The target is a glutaredoxin family protein from an Actinomycetales bacterium.

Target sequence: MVDESATQDAAAGEDVRIVLYTREDCHLCDVAFAIVEQVSLETGDEFIAVDIDYYPELRERFSDDVPVLAVDGRLVARWRFTAEMLRAALGRE

Starting nanobody, numbered sequentially along the chain: QVQLVESGGGSVQAGGSLRLSCAASGYTSSIQRIAWFRQAPGKGDERVAVISVRTGLTNYADSVKGRFTISQDNAKNTVYLQMNSLKPEDTALYYCASKDIYPTDGRYTNWGQGTQVTVSS

This is the structural model for those sequences.
Amino acid sequence: MVDESATQDAAAGEDVRIVLYTREDCHLCDVAFAIVEQVSLETGDEFIAVDIDYYPELRERFSDDVPVLAVDGRLVARWRFTAEMLRAALGRE
Amino acid sequence: QVQLVESGGGSVQAGGSLRLSCAASGYTSSIQRIAWFRQAPGKGDERVAVISVRTGLTNYADSVKGRFTISQDNAKNTVYLQMNSLKPEDTALYYCASKDIYPTDGRYTNWGQGTQVTVSS
């Protein structure tokens, strides 16, 4: 029951459900990136990573909170989270 | 700007093997993933394999699992697709594409021109 849509893969530019807010030289951010990449590849849900230090509003908002995980526009977790938490937020349990 | 060039295509008998290469140049440090796609006549594009450049994680289409292997050589900025146990239905134009790390709309933004693979019975 794999719903695919090879025609709907990342080439189609579908809405990106996952946003990971990060910064450079951040060990927790590197761990989070690997978790998100693993889940994204498994489920086909795309993500983007945003370096908060390039955006003053994000830096002010998230300066001590990175990595911050958002799914469908909602903040789900910060600092540490598991692949299971991300799959649950995506509805992929 | 990233440029991708494929090579290694050709004709082979069923059961044979080929190794495709996707050489990346330009601003390659921005690349998040490189994927191989194929387009057979009369069919839409299929993503057959993808590799996460930063993490090394991979994923494959069910149609090629166990037969194809994607790998990378970061020193050469090159991604490979080892294609074993080839079947006539693997005949297609194979091309690679890259997706960047920084915020975009999630699309693969750089595409190679492709290399033809033909598998005869």
């Amino acid at each position: 029951m794999v719903d695919e849509s090879a025609t709907q893969d990342a080439a189609a530019g579908e809405d990106v459900r996952i946003v990971l807010y990060t910064r450079e030289d951040c060990h927790l951010c590197d761990v989070a990136f690997a978790i998100v990449e693993q889940v994204s590849l498994e489920t086909g849900d795309e993500f983007i990573a945003v370096d908060i230090d390039y955006y003053p509003e994000l830096r002010e908002r998230f300066s001590d909170d990175v990595p911050v995980l958002a799914v469908d526009g909602r903040l789900v977790a910060r600092w540490r989270f598991t692949a299971e938490m991300l799959r649950a937020a995506l509805g992929r349990e | 700007q990233v440029q991708l060039v494929e090579s290694g295509g050709g004709s082979v008998q069923a059961g044979g093997s080929l190794r495709l290469s996707c050489a990346a140049s330009g601003y390659t440090s921005s690349i998040q993933r490189i994927a191989w796609f194929r387009q057979a006549p009369g069919k839409g594009d299929e993503r057959v394999a993808v590799i996460s450049v930063r993490t090394g994680l991979t994923n494959y289409a069910d149609s090629v699992k166990g037969r194809f292997t994607i790998s990378q050589d970061n020193a050469k900025n090159t991604v490979y697709l080892q294609m074993n146990s080839l079947k006539p239905e693997d005949t297609a134009l194979y091309y690679c594409a890259s997706k960047d790390i920084y915020p975009t709309d999630g699309r693969y933004t750089n595409w190679g021109q492709g290399t033809q693979v033909t598998v005869s019975s």

All structures and effects described here come from computation, and none has been measured in the laboratory.

## Position 32

What does Gln32Tyr do in the binder's CDR1, where glutamine lies against the target's Phe33 and Phe47 and hydrogen-bonds to its Glu37?

The variant scores far below the starting design, which remains the working design. No reliable complex is predicted, so the cause is uncertain, but a rigid ring may not fit where the slimmer amide does.

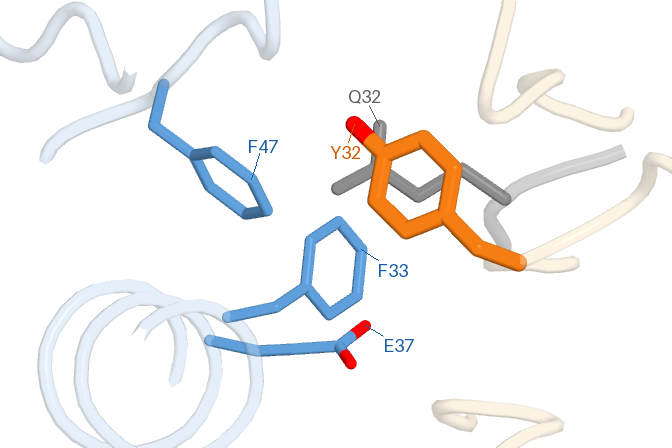
Gln32Tyr with target Phe33, Glu37 and Phe47 (old side chain gray, new one orange, target residues blue). Throughout, dashed lines are the polar contacts of just the one model drawn; a bond that most other predictions lack is treated as absent in the text.

## Position 33

What about Arg33Trp in CDR1? The arginine forms salt bridges with target Glu37 and Glu46, hydrogen-bonds to Ser40 and rests against Leu41.

This scores far below the working design, and the model cannot place it with confidence. Tryptophan lacks the positive charge that probably suits this acidic patch.

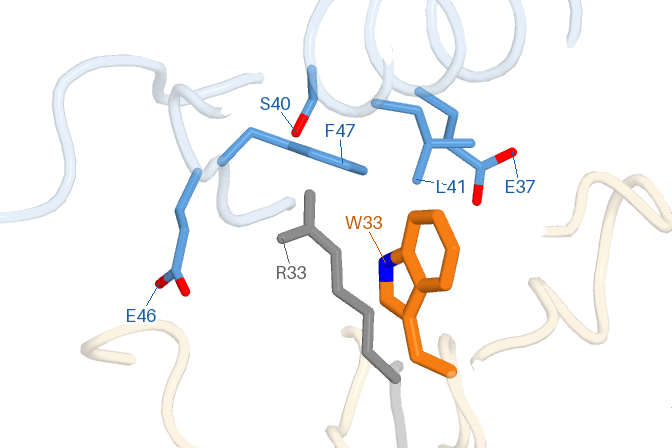
Arg33Trp with target Glu37, Ser40, Leu41 and Glu46.

## Positions 104 and 105

How do Thr104Pro and Asp105Thr fare together in CDR3, where the old residues only graze target Ile48 and Val16, respectively?

The pair scores above the working design and is carried forward. The binder repositions, seating Pro104 against target Ile48, while its Lys99 loses a hydrogen bond to the target's Phe47 backbone. Proline may stiffen the loop, and shedding a negative charge may suit an acidic target, but neither edit can be credited alone.

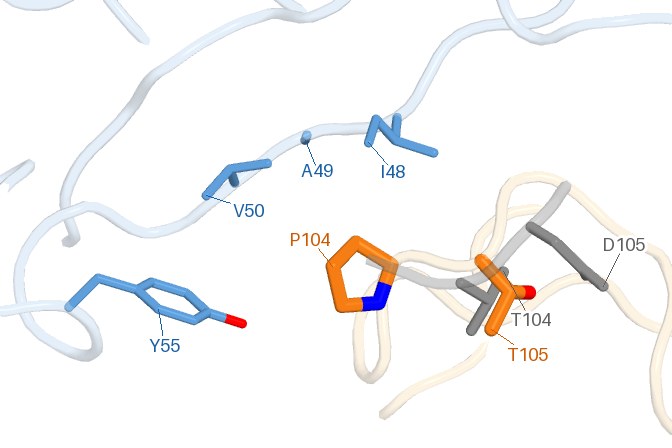
Thr104Pro and Asp105Thr with target Ile48, Ala49, Val50 and Tyr55.

## Position 106

What happens with Gly106Ala, at a CDR3 glycine that skims target Val16, Glu46, Phe47 and Ile48?

Scoring above the working design, this variant takes its place. The new methyl group rests on target Glu46, plausibly filling a small gap and steadying the loop.

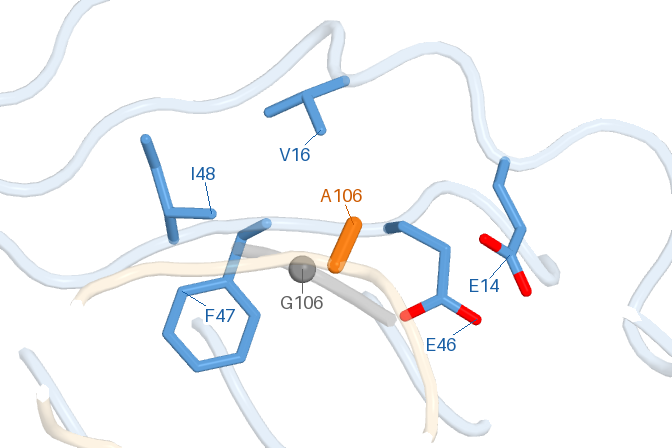
Gly106Ala with target Val16, Glu46, Phe47 and Ile48.

## Position 105

What follows from Thr105Phe, given that this CDR3 threonine only brushes target Phe47 and Ile48?

The result falls far below the working design. The ring makes little contact and the binder moves: its Tyr102 gains target Ala49, but Gln32 leaves target Phe33, and Pro104 leaves target Ile48 and Val50. The added bulk seems to unseat its neighbors.

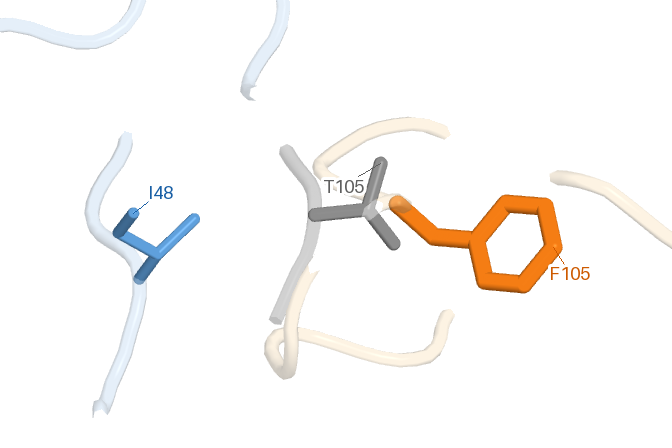
Thr105Phe with target Ile48.

## Position 57

How does Leu57Tyr affect CDR2, where leucine leans on target Glu37 and Gln38?

It scores about level with the working design and is not kept. Tyrosine retains those contacts and also reaches target Ala34, suggesting there is room here but little to gain from filling it.

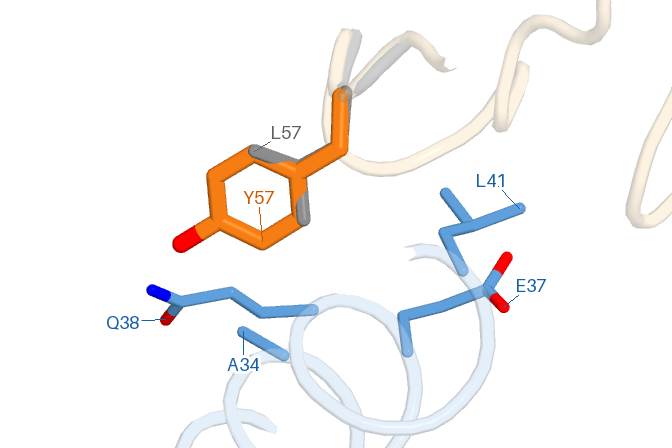
Leu57Tyr with target Ala34, Glu37, Gln38 and Leu41.

## Positions 33 and 104

What comes of combining Arg33Tyr with Pro104Tyr? The arginine engages target Glu37, Ser40, Leu41 and Glu46, and the proline sits on target Ile48 and Val50.

The variant scores far below the working design, with no dependable binding arrangement. Losing the arginine is a likely cause, as with tryptophan, though Tyr104 may contribute.

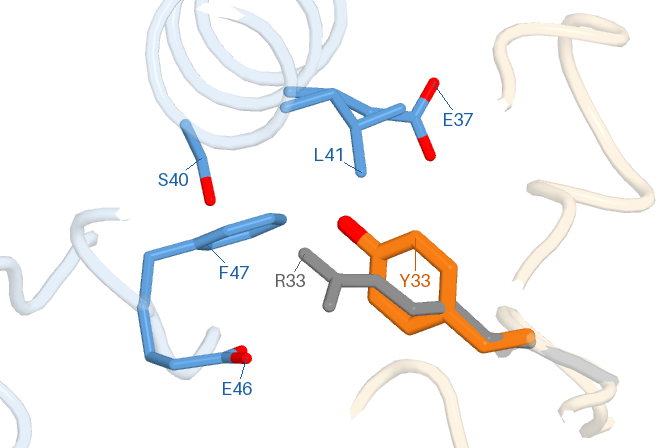
Arg33Tyr with target Glu37, Ser40, Leu41 and Glu46.

## Position 101

What does Ile101Leu do at a CDR3 residue that makes only glancing contact with target Ala49?

It scores above the working design and is adopted. The binder settles differently, with leucine against target Phe33. Branching farther from the backbone probably lets the same hydrophobic bulk reach the ring.

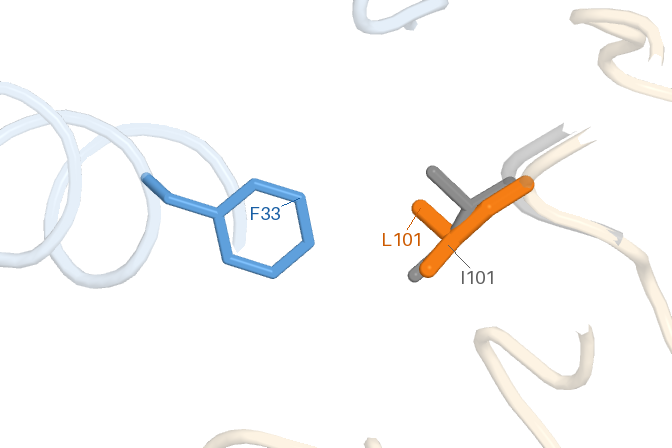
Ile101Leu with target Phe33.

## Positions 52 and 55

How does CDR2 respond to Ser52Ala with Thr55Val? The serine hydrogen-bonds to target Glu37, and the threonine lies against target Phe33, Ala34 and Glu37.

The variant scores much like the working design, which stays. The hydrogen bond disappears, but both new residues keep the old packing. Shape may matter more than the hydroxyls here, unless the edits offset each other.

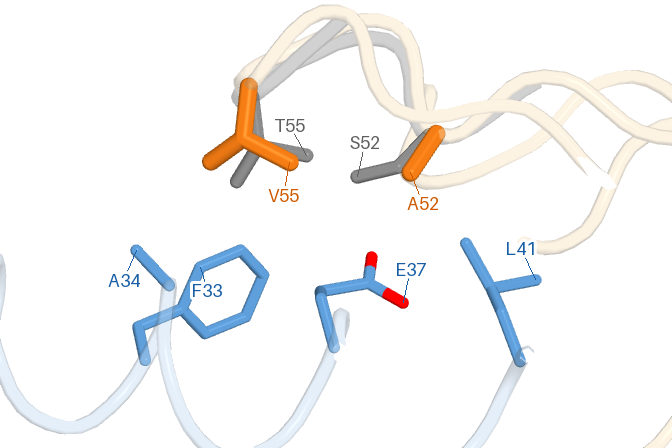
Ser52Ala and Thr55Val with target Phe33, Ala34, Glu37 and Leu41.

## Position 103

What about Pro103Ser, in CDR3, where the proline now has no consistent contact with the target?

This edit scores above the working design and joins it. Serine merely grazes target Ile48, and binder Pro104 lifts off that residue. However, the binder shifts toward target Glu24, where its Arg54 forms a salt bridge and its Tyr102 nestles and makes a hydrogen bond. The benefit looks indirect, perhaps coming from a freer backbone.

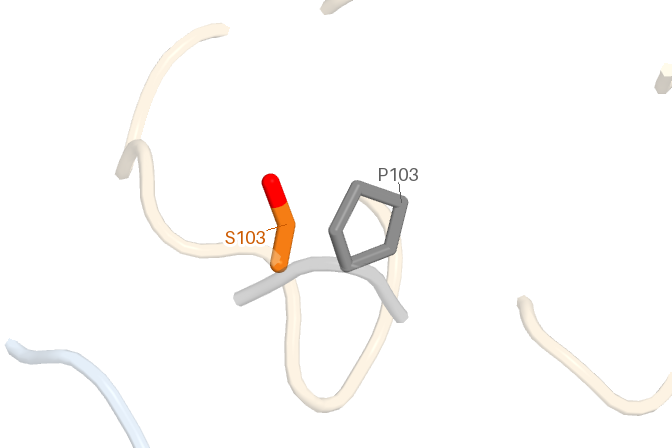
Pro103Ser, with no target residue close enough to be drawn.

## Position 101 again

What happens when Leu101Ala shortens the CDR3 side chain resting on target Phe33?

The variant lands far below the working design. Alanine makes no lasting contact, and binder Arg54 and Tyr102 both lose target Glu24, although Gln32 gains target Phe47. Leucine's hold on Phe33 apparently helps position the surrounding loops.

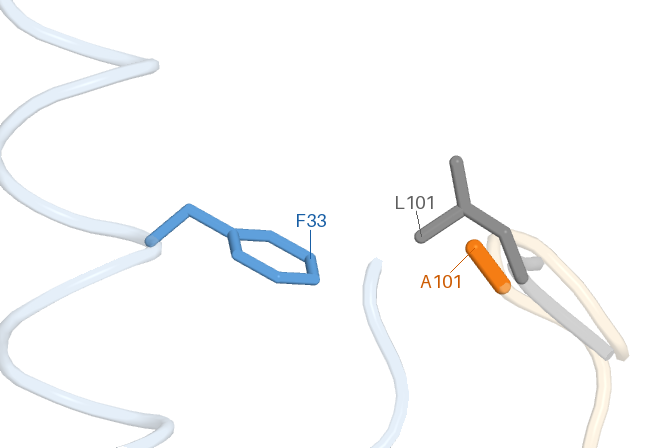
Leu101Ala with target Phe33.

## Position 104

How does Pro104Leu fare, now that this CDR3 proline only skims target Gly13 and Ile48?

It scores roughly even with the working design, so proline stays. Leucine lightly touches target Ile48, Val50 and Tyr55, and binder Arg54 picks up target Phe33. Proline's rigidity appears dispensable at this stage.

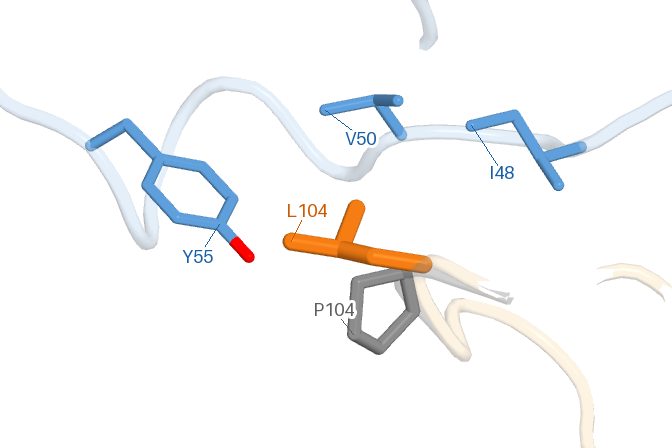
Pro104Leu with target Ile48, Val50 and Tyr55, the old binder laid onto the new pose.

## Positions 50 and 106

What do Val50Ala and Ala106Val do together? The binder's CDR2 valine sits against target Leu41, and its CDR3 alanine against target Glu46.

The pair scores below the working design. Ala50 scarcely reaches Leu41, while Val106 spreads onto target Val16 and Phe47. Among other changes, binder Arg47 gains bonds to target Leu41 and Glu46, but Arg33 and Tyr102 lose packing against target Glu37 and Glu24, respectively. A gap at 50, crowding at 106, or both could be responsible.

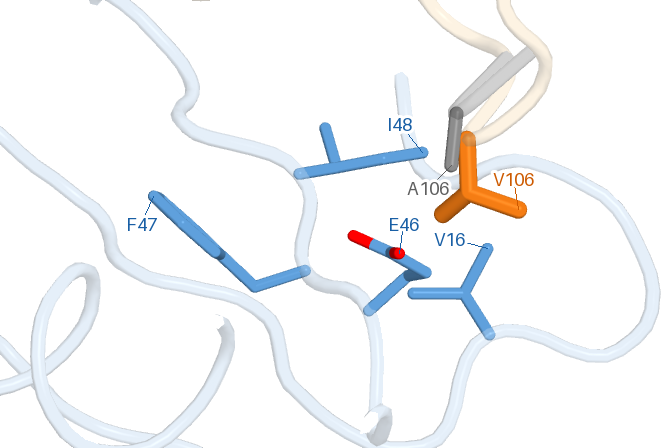
Ala106Val with target Val16, Glu46, Phe47 and Ile48.

## Positions 33 and 103

What about Arg33Asn with Ser103Ala? The arginine pairs with target Glu37 and contacts Ser40 and Leu41, while the serine grazes target Ile48.

Together they score far below the working design. Asn33 has no stable partner, Ala103 stays peripheral, and binder Arg54 loses its salt bridge to target Glu24. A new hydrogen bond from binder Thr55 to target Glu37 does not compensate. Short, neutral asparagine is the likelier cause, though neither edit is isolated.

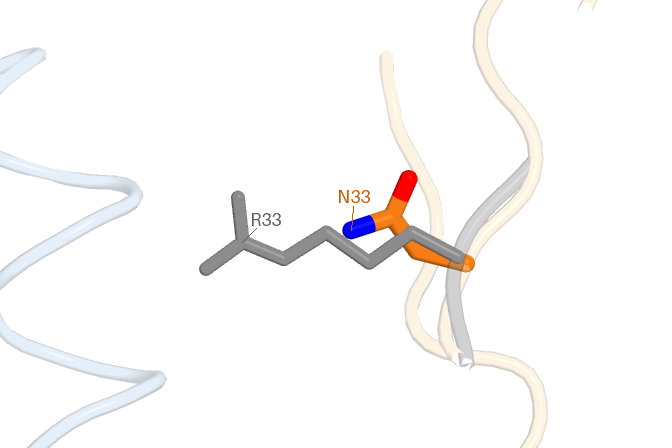
Arg33Asn, the old binder laid onto the new pose, with no target residue close enough to be drawn.

## Positions 33 and 57

How do Arg33Pro and Leu57Thr fare, replacing the arginine at target Glu37, Ser40 and Leu41 and the leucine at target Glu37 and Gln38?

This variant scores far below the working design and yields no trustworthy complex. Proline removes the charge and may distort the backbone, while threonine offers less hydrophobic surface. Their effects cannot be separated.

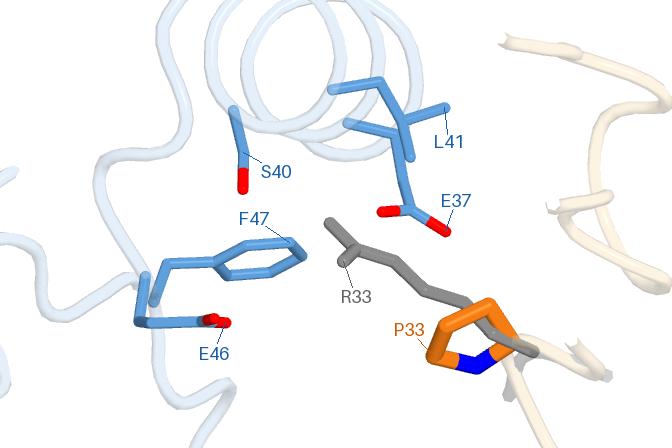
Arg33Pro with target Glu37, Ser40, Leu41 and Glu46, the variant laid onto the earlier design's pose.

## Position 102

What does Tyr102Arg do in CDR3, where tyrosine hydrogen-bonds to target Glu24 and lies across Ala49, Val50 and Asp51?

It scores far below the working design. Arginine only brushes target Asp51 and Tyr54, while binder Gln32, Arg33 and Arg54 each lose contacts. Even with acidic residues nearby, positive charge seems a poor substitute for a flat ring with a well-placed hydroxyl.

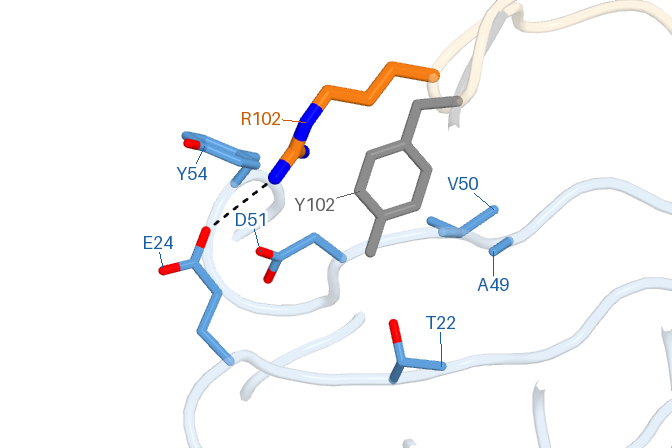
Tyr102Arg with target Glu24, Ala49, Val50, Asp51 and Tyr54.

## Position 106 again

What follows from Ala106Asn, at the CDR3 alanine tucked against target Glu46?

The outcome is far below the working design. Asparagine also reaches target Val16, and binder Arg54 gains target Phe33, but Arg33 and Tyr102 lose the same packing as in the Val106 variant. Larger side chains here may nudge the binder out of place.

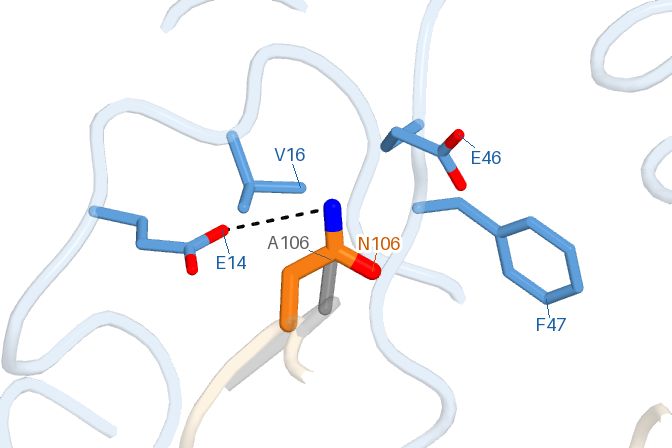
Ala106Asn with target Val16, Glu46 and Phe47.

## Positions 33 and 54

What happens with Arg33Ser and Arg54Thr, where the CDR1 and CDR2 arginines form salt bridges with target Glu37 and Glu24, respectively?

The variant scores far below the working design, and its placement on the target is unresolved. Losing both positive charges probably matters, but Arg54's share is unknown, since every variant lacking Arg33 fares this poorly.

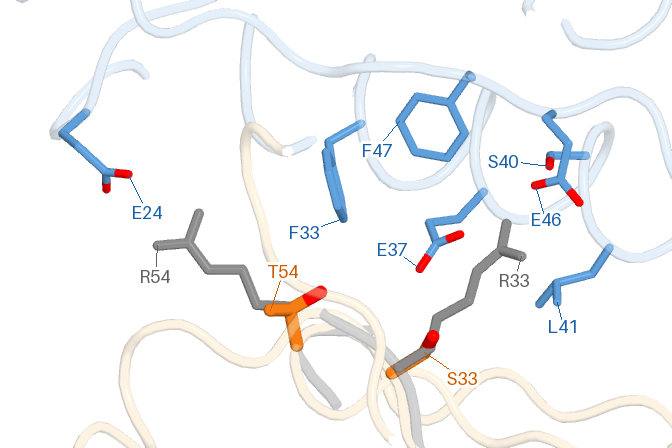
Arg33Ser and Arg54Thr with target Glu24, Glu37, Ser40 and Glu46, the variant laid onto the earlier design's pose.

## What this target wants

The best design carries Ile101Leu, Pro103Ser, Thr104Pro, Asp105Thr and Gly106Ala, all in CDR3. It scores far above the start, with a confidently predicted interface.

Final sequence: QVQLVESGGGSVQAGGSLRLSCAASGYTSSIQRIAWFRQAPGKGDERVAVISVRTGLTNYADSVKGRFTISQDNAKNTVYLQMNSLKPEDTALYYCASKDLYSPTARYTNWGQGTQVTVSS

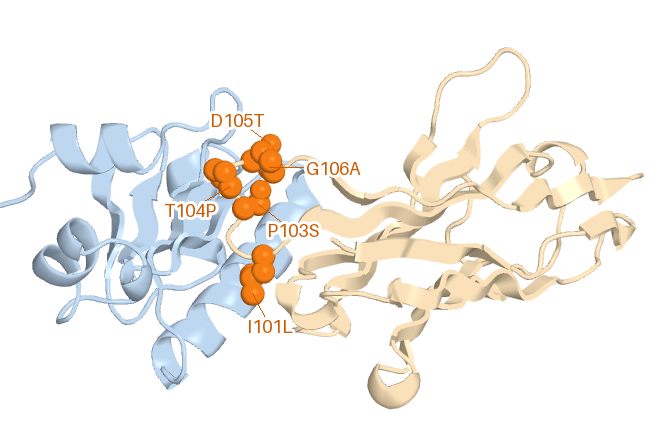
The final complex, with the target pale blue, the binder pale orange and side chains that differ from the start as orange spheres.

The predictions favor a binder that meets the target's glutamates with positive charge, above all Arg33 at target Glu37, with binder Gln32 alongside. Binder Arg54 and Lys99 pair with target Glu24 and Glu46, though neither is tested alone. In CDR3, they favor leucine at 101 to reach target Phe33, tyrosine at 102 for target Glu24 and the neighboring strand, serine over proline at 103, and a small alanine at 106. Binder positions 52, 55, 57 and 104 tolerate some change.

The predictions argue against replacing Arg33, putting bulky rings at binder positions 32 or 105, shortening Leu101, trading Tyr102 for arginine, or enlarging Ala106.